A tryptophan just ahead of a cysteine, in a loop leading into a helix, is the landmark of this site on a thioredoxin domain-containing protein. The binder is a nanobody (VHH). All structures and binding outcomes here are computed, not measured.

Target sequence: MNTIMNTEDISAIKADLANKDWLIACLCAAWCDTCNFYRSSFDELMSKHPDKCFAWIDIEDQAHLVDEIDIDNFPTILIQYRDQVIFLGTVLPDAAQLQRLILSMTEETPDPQVKRSALNQAAPDGWNIRELILAS

Starting nanobody: EVQLVESGGGLVQPGGSLTLSCAASGSIDRIFGMAWYRQAPGKKRELVAGISSSRPPGYMDSVKGRFTISRDNAKNSVYLQMNSLRAEDTAVYYCAADILSLGRRGLYWGQGTLVTVSS

A model of the two together, with the target as the first chain:
């Protein structure tokens, strides 16, 4: 089966992200079968959130995007609003769990004048995967 | 409890070969994938090679053609055949595995085995 839009295609992600405020990224590695089996559920949720950019980041292929953080478990979900990381953490590979997480984290638009720390896993100040993708 | 134990590291001259082994033991319901990482002094840990049941093996660019990852499912083991070794391959090599054990799924890491490539 051939896909027209590939959530792993950085050029496609960059184009989509340029028009959206929210980024939902899954950070995984191709050697992890749990990730591979989770992929279809992740992609299916994209259709339910047309206002958000969904990105599947293979940390083997896109290591420069995650140089500043340690990822010790998969899948790891990033939720980011513009330049602010709202959530970074390991989740169960479960579409219902991801849907609940997305709804919970995006229920209110973050105030750009109030900085929020990422939940579950510390992200370095200034690490901005959205900016890295857009500059690529 | 799951343990990953690496072996096969050591001192080898440039151009030499080594085979690393990693065996997973304990209460293992299923192994979803296995990989080799390495960390040289002062550098970030990097993925060297990975193998799963659903995708072809993958390798970092600098080791393609020199390293081969393989898996023995009956022994819950993964191997890394390293040929044409170079000084830059010097690192502690870590085994990682995506394992379901006693209803819990996650990544497990070994303690590492040192590979030194030096004349």
């Amino acid at each position: 089966m051939n896909t027209i839009m590939n959530t792993e295609d950085i050029s496609a992600i960059k184009a989509d992200l340029a028009n959206k405020d929210w980024l939902i990224a899954c950070l995984c590695a191709a050697w992890c079968d749990t990730c591979n089996f989770y992929r279809s559920s992740f992609d299916e949720l994209m259709s339910k959130h047309p206002d958000k950019c969904f990105a599947w980041i293979d940390i083997e292929d896109q290591a420069h995007l995650v140089d500043e953080i340690d990822i010790d478990n998969f899948p790891t979900i990033l939720i980011q609003y513009r330049d602010q990381v709202i959530f970074l953490g390991t989740v169960l590979p479960d579409a219902a769990q991801l849907q609940r997480l997305i709804l919970s984290m995006t229920e209110e638009t973050p105030d750009p004048q109030v900085k929020r720390s990422a939940l579950n896993q510390a992200a370095p100040d200034g690490w901005n995967i959205r900016e890295l993708i857009l500059a690529s | 409890e799951v343990q990953l134990v690496e072996s096969g590291g050591g001192l080898v001259q440039p151009g030499g070969s080594l085979t690393l082994s990693c065996a997973a033991s304990g209460s293992i319901d299923r192994i979803f994938g296995m990989a080799w990482y390495r960390q040289a002094p002062g550098k970030k840990r990097e993925l060297v090679a990975g193998i799963s049941s659903s995708r072809p093996p993958g390798y970092m660019d600098s080791v393609k053609g020199r390293f081969t990852i393989s898996r023995d499912n009956a022994k819950n083991s993964v191997y890394l055949q390293m040929n044409s070794l170079r000084a830059e391959d010097t690192a502690v090599y870590y085994c990682a595995a995506d394992i379901l054990s006693l209803g819990r799924r996650g990544l497990y890491w070994g303690q590492g085995t040192l590979v030194t490539v030096s004349s």

Numbering runs sequentially along each chain, not by an antibody scheme. The tryptophan is target W31, and the nanobody meets it and its neighbours with framework residues and three loops, CDR1 to CDR3. Each variant is made from and compared with the parent, the best design so far.

## Variant 1

Problem: What follows from R to S at position 55 (CDR2) with D to N at position 98 (CDR3)?

Solution: Predicted affinity falls sharply. Parent R55 touches target A30 and hydrogen-bonds to N36, while parent D98 touches target C32 and bonds to T34. The variant cannot be placed reliably, and neither substitution can be blamed alone.

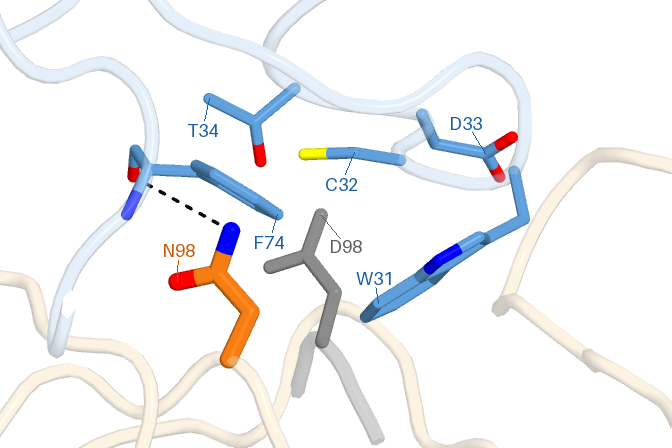
D to N at position 98, with the old side chain gray, the new one orange, and target residues including C32 and T34 blue. Throughout, dashed lines are the polar contacts of just the one model drawn; some don't hold up in repeat predictions, and the text doesn't count them.

## Variant 2

Problem: How does CDR2 respond to S to N at position 53 with R to Q at position 55?

Solution: The variant is predicted to bind far more weakly, with no dependable model of the complex. Parent S53 and R55 hydrogen-bond to target D33 and N36 respectively. The amides remain polar but may have the wrong reach.

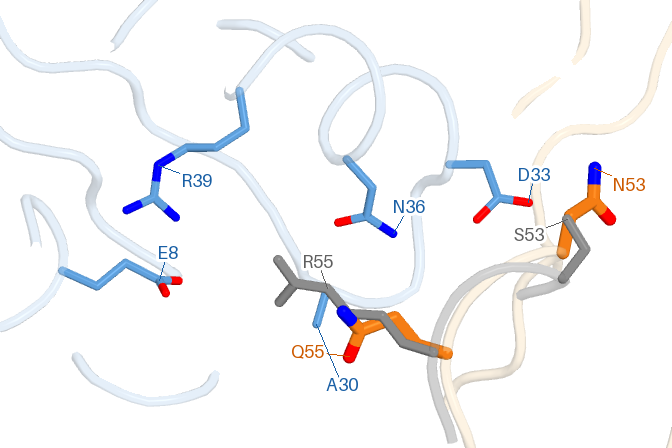
Substitutions at positions 53 and 55, overlaid on the parent's pose near target D33, N36 and R39.

## Variant 3

Problem: What does F to D at position 32, in CDR1, do?

Solution: Predicted affinity is essentially unchanged, so the parent stays. Ring packing against target D33 gives way to a hydrogen bond between the two backbones. Repulsion between the neighbouring aspartates may offset that gain.

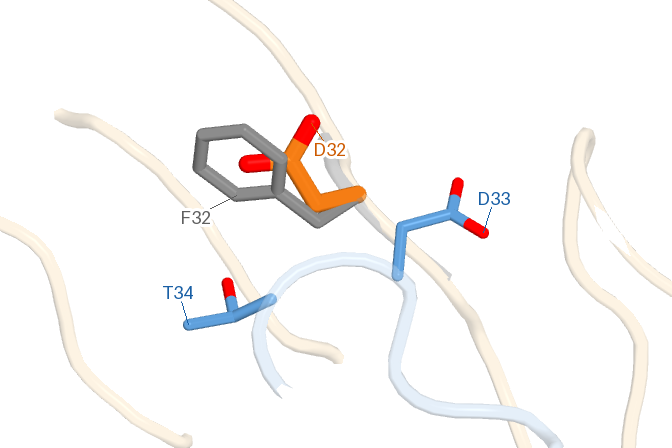
F to D at position 32, beside target D33 and T34.

## Variant 4

Problem: How does I to W at position 51, in CDR2, fare?

Solution: It is expected to reduce affinity greatly. Parent I51 only grazes target W31, and the variant's placement is uncertain, so contacts explain little. The large ring may disturb the nanobody's own packing.

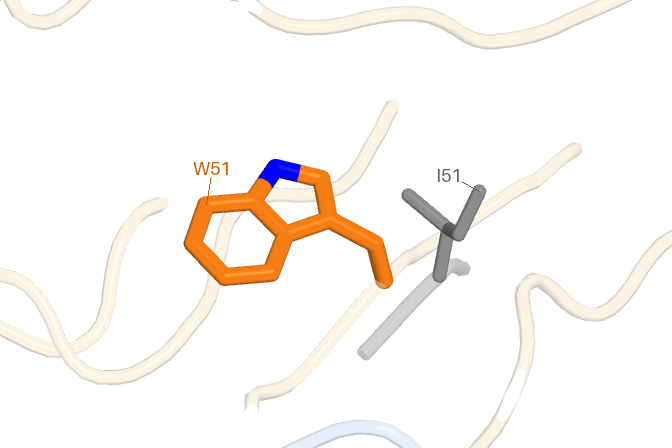
I to W at position 51, with no target residue close enough to draw.

## Variant 5

Problem: What happens with G to L at position 33, in CDR1?

Solution: Predicted affinity falls steeply, and no clear binding arrangement emerges. Parent G33 lies at the edge of contact with target W31. Leucine may crowd this spot or disfavour a backbone shape that glycine allows.

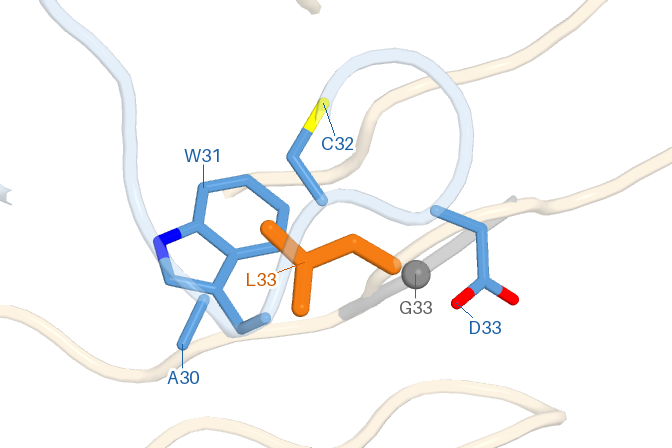
G to L at position 33, overlaid on the parent's pose near target A30 to D33.

## Variant 6

Problem: What comes of S to F at position 53 with D to S at position 98?

Solution: Much weaker binding is predicted, without a trustworthy complex. Phenylalanine lacks the hydroxyl that parent S53 offers target D33, and serine may fall short of target T34. Either could matter.

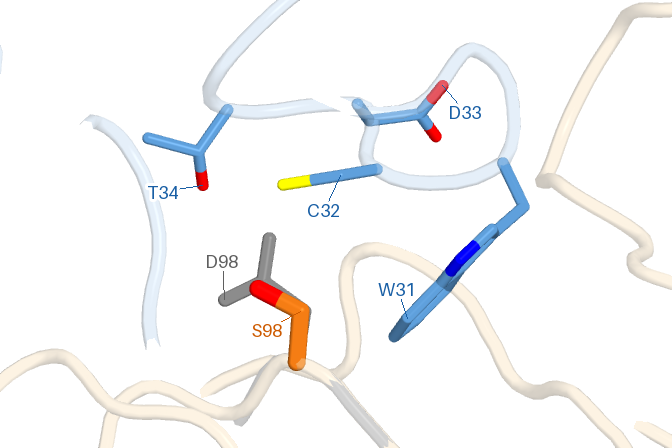
D to S at position 98, overlaid on the parent's pose near target W31 to T34.

## Variant 7

Problem: How does CDR3 take A to L at position 97 with D to T at position 98?

Solution: The pair is expected to reduce affinity severely, and the new contacts are unresolved. Parent A97 scarcely reaches target W31. Leucine might shift the loop, or threonine might miss the bond from parent D98 to target T34.

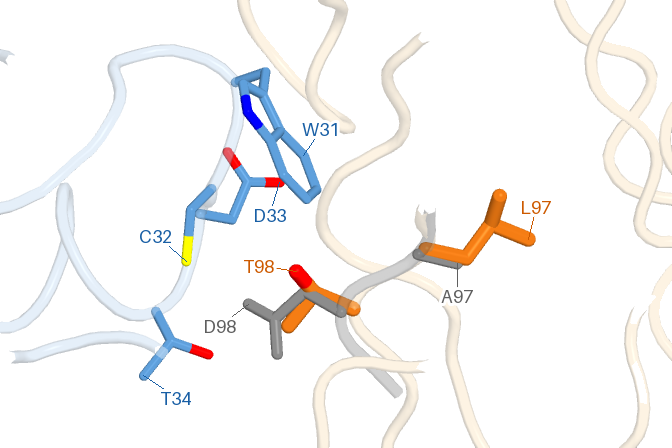
Substitutions at positions 97 and 98, overlaid on the parent's pose near target W31 to T34.

## Variant 8

Problem: What about S to M at position 52 with S to T at position 53, both in CDR2?

Solution: Predicted affinity falls a long way, leaving no reliable pose. Both parent serines hydrogen-bond to target D33, and binder S52 also rests against target W31. A lost hydroxyl or added bulk could upset this close fit.

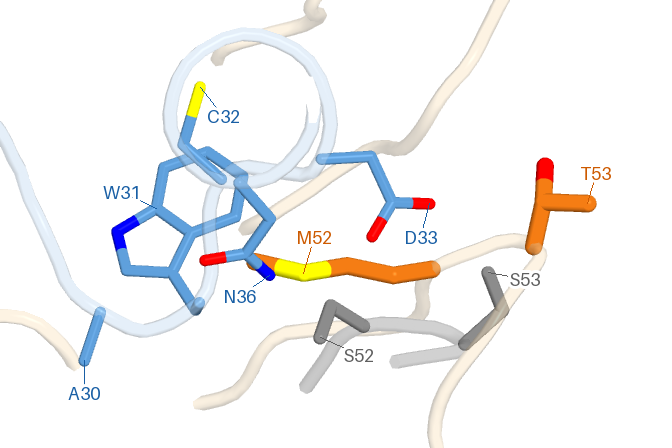
Substitutions at positions 52 and 53, near target W31, D33 and N36.

## Variant 9

Problem: What results from M to W at position 34 (CDR1) with S to R at position 53?

Solution: This variant is predicted to bind much more weakly, in no well-defined orientation. Parent M34 hardly meets target W31, so tryptophan may act through the nanobody's fold. Arginine complements target D33 in charge but may be too long to replace serine's bond.

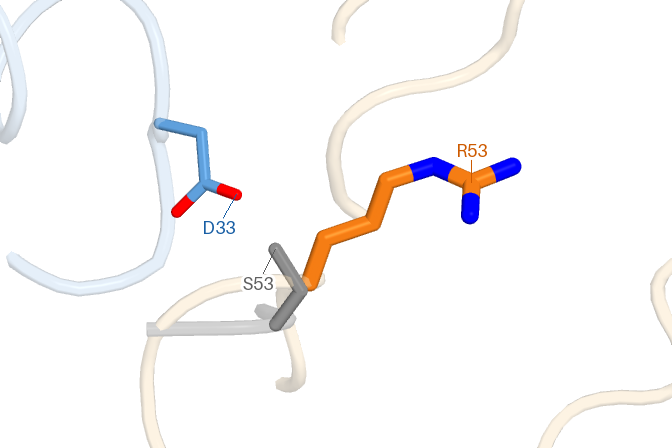
S to R at position 53, beside target D33.

## Variant 10

Problem: What is the effect of A to D at position 96, in CDR3?

Solution: Predicted affinity falls heavily, and the complex becomes uncertain. Parent A96 lies against target W31. Burying a carboxylate beside that ring probably carries a high cost in lost hydration.

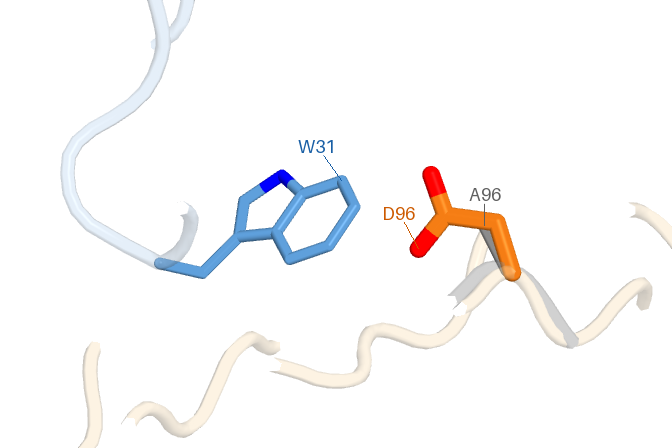
A to D at position 96, overlaid on the parent's pose beside target W31.

## Variant 11

Problem: What does F to N at position 32 do?

Solution: It is expected to enhance affinity, and this variant becomes the parent. Binder N32 trades packing on target D33 for a backbone-to-backbone hydrogen bond, and binder R105 gains a bond to target N73. Aspartate makes the same backbone bond in variant 3, so asparagine's advantage may be its neutrality.

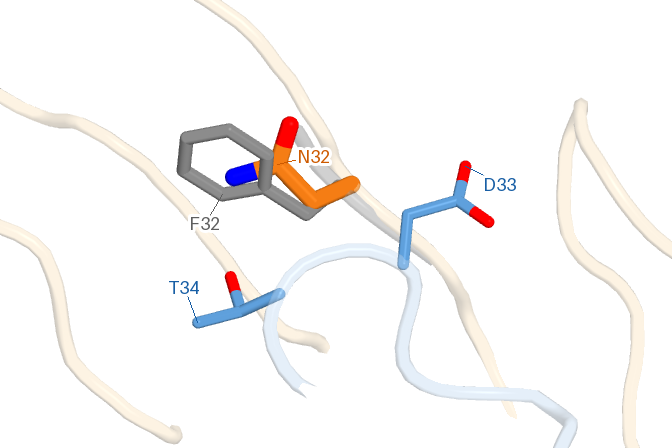
F to N at position 32, beside target D33 and T34.

## Variant 12

Problem: How does G to I at position 58, in CDR2, fare?

Solution: Predicted affinity holds about level, and glycine is kept. Isoleucine reaches target A30 and W31, where glycine makes no steady contact. Binder R105 moves from target T34 to P93, however, and binder D98 loses its bond to the T34 backbone, so gains and losses may cancel.

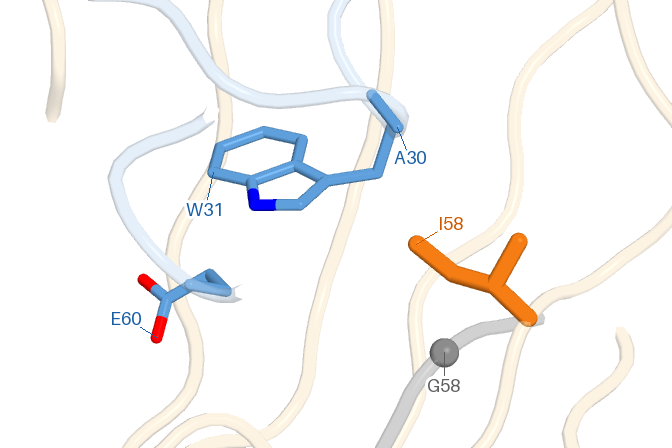
G to I at position 58, near target A30, W31 and E60.

## Variant 13

Problem: What follows from D to F at position 98 with L to V at position 107, both in CDR3?

Solution: Binding is predicted to be far weaker, with no credible pose. Phenylalanine cannot reproduce aspartate's hydrogen bonds to target T34, and valine may not span target W31, N73 and F74 as leucine does. Their effects cannot be separated.

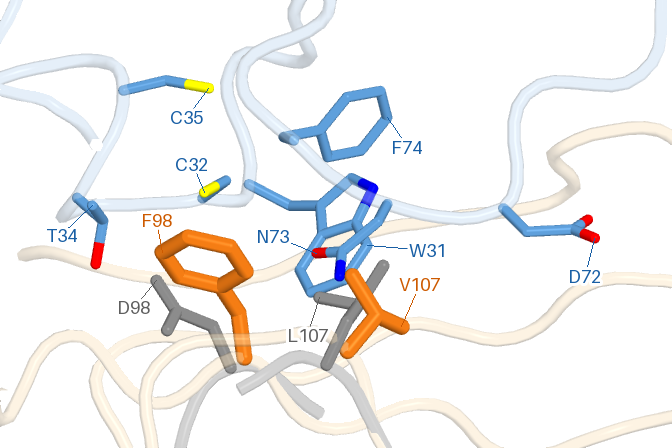
Substitutions at positions 98 and 107, overlaid on the parent's pose near target W31, T34, N73 and F74.

## Variant 14

Problem: What happens with L to S at position 107 alone?

Solution: Predicted affinity falls sharply. Serine still touches target N73 and bonds to the backbone of target F74, but leucine's packing on target W31 and F74 disappears, as does the bond from binder R105 to target N73. A new hydrogen bond apparently cannot replace that hydrophobic contact.

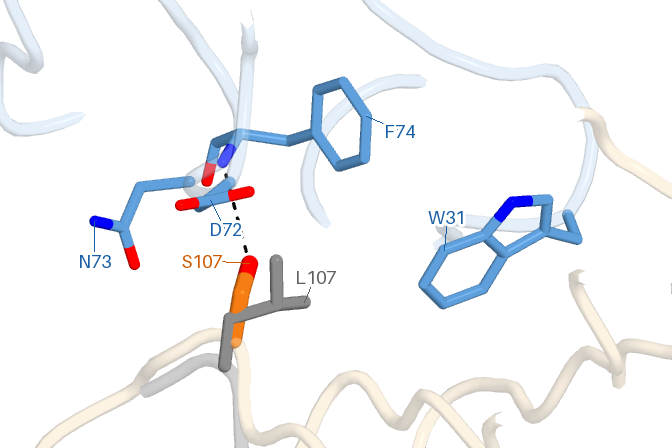
L to S at position 107, among target W31, D72, N73 and F74.

## Variant 15

Problem: What comes of N to D at position 32 with D to H at position 98?

Solution: Predicted affinity rises greatly, and both substitutions pass into the new parent. Binder H98 gives up aspartate's bonds to target T34 but keeps the contact with target C32. It adds packing against target W31 and F74, and hydrogen bonds to target N73 and the F74 backbone. Binder D32 retains the backbone bond to target D33 and picks up T34. Nearby, binder R105 loses its bond to the F74 backbone, bonds to N73 through its own backbone instead of its side chain, and touches target P93, while binder L107 shifts from target N73 to D72.

The pair may cooperate, with aspartate taking over T34 while histidine's polar ring engages both target loops. Neither is tested alone in this parent, so the credit is shared.

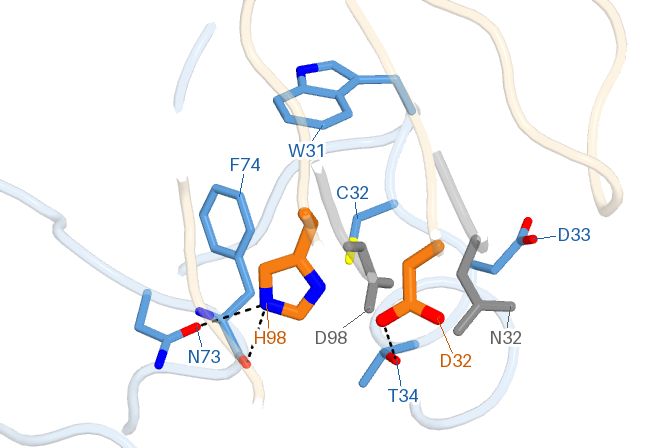
Substitutions at positions 32 and 98, near target W31, T34, N73 and F74.

## Variant 16

Problem: How does CDR1 respond to D to E at position 32 with G to I at position 33?

Solution: The pair is expected to reduce affinity greatly, and no convincing complex is modelled. Longer glutamate may miss the bond that parent D32 makes to target T34. Isoleucine may crowd target W31, consistent with variant 5, though its effect is not isolated here.

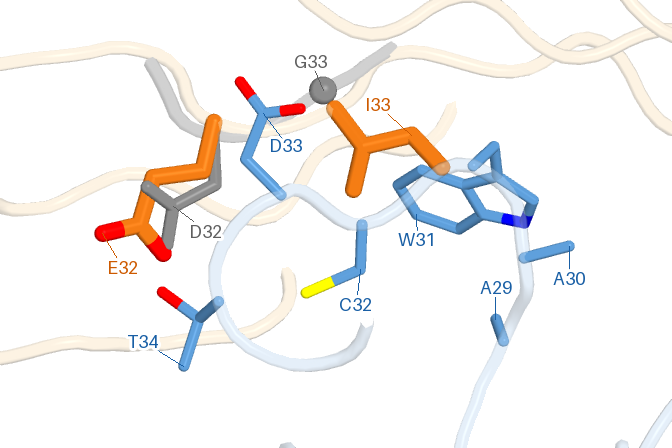
Substitutions at positions 32 and 33, overlaid on the parent's pose near target A29 to T34.

## Variant 17

Problem: What is the effect of G to E at position 106, in CDR3?

Solution: Predicted affinity barely moves, and the parent stays. Both residues only brush target N73, and the loss of binder R105's contact with target P93 seems to matter little.

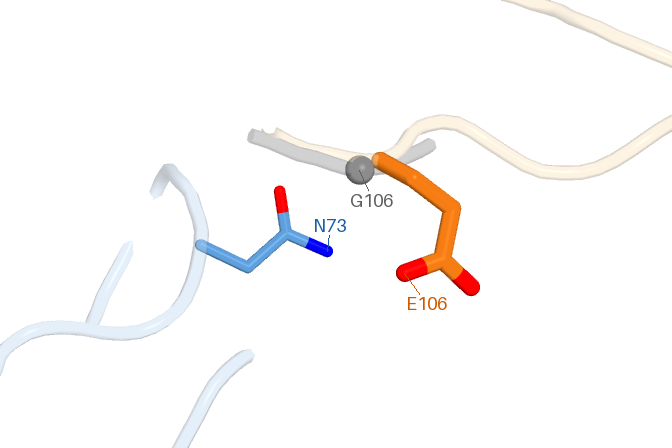
G to E at position 106, beside target N73.

## What the predictions favor

Variant 15 is the best overall and is predicted to bind far more tightly than the start. Its net substitutions are F to D at position 32 and D to H at position 98.

Final nanobody: EVQLVESGGGLVQPGGSLTLSCAASGSIDRIDGMAWYRQAPGKKRELVAGISSSRPPGYMDSVKGRFTISRDNAKNSVYLQMNSLRAEDTAVYYCAAHILSLGRRGLYWGQGTLVTVSS

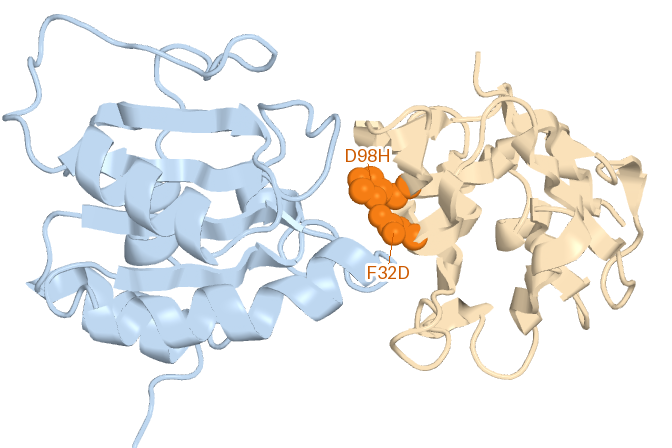
The final complex, with the target pale blue, the binder pale orange, and side chains that differ from the start as orange spheres.

The predictions favor enclosing target W31 with binder A35, Y37, L47, S52, A96, H98 and L107. Position 96 appears to suit a small nonpolar side chain, and position 107 a hydrophobic one that also reaches target F74. Binder serines 52 to 54 supply hydrogen bonds to target D33, while D32 paired with H98 links target T34 and the N73 to F74 stretch. Binder R55 meets target N36, and binder K44 and R105, neither varied here, contact target D67 and T34 respectively.

The predictions argue against bulk at binder position 33, tryptophan at 51, a negative charge at 96 and serine at 107. Replacing binder S52, S53 or R55 also looks risky, although that evidence comes only from paired substitutions.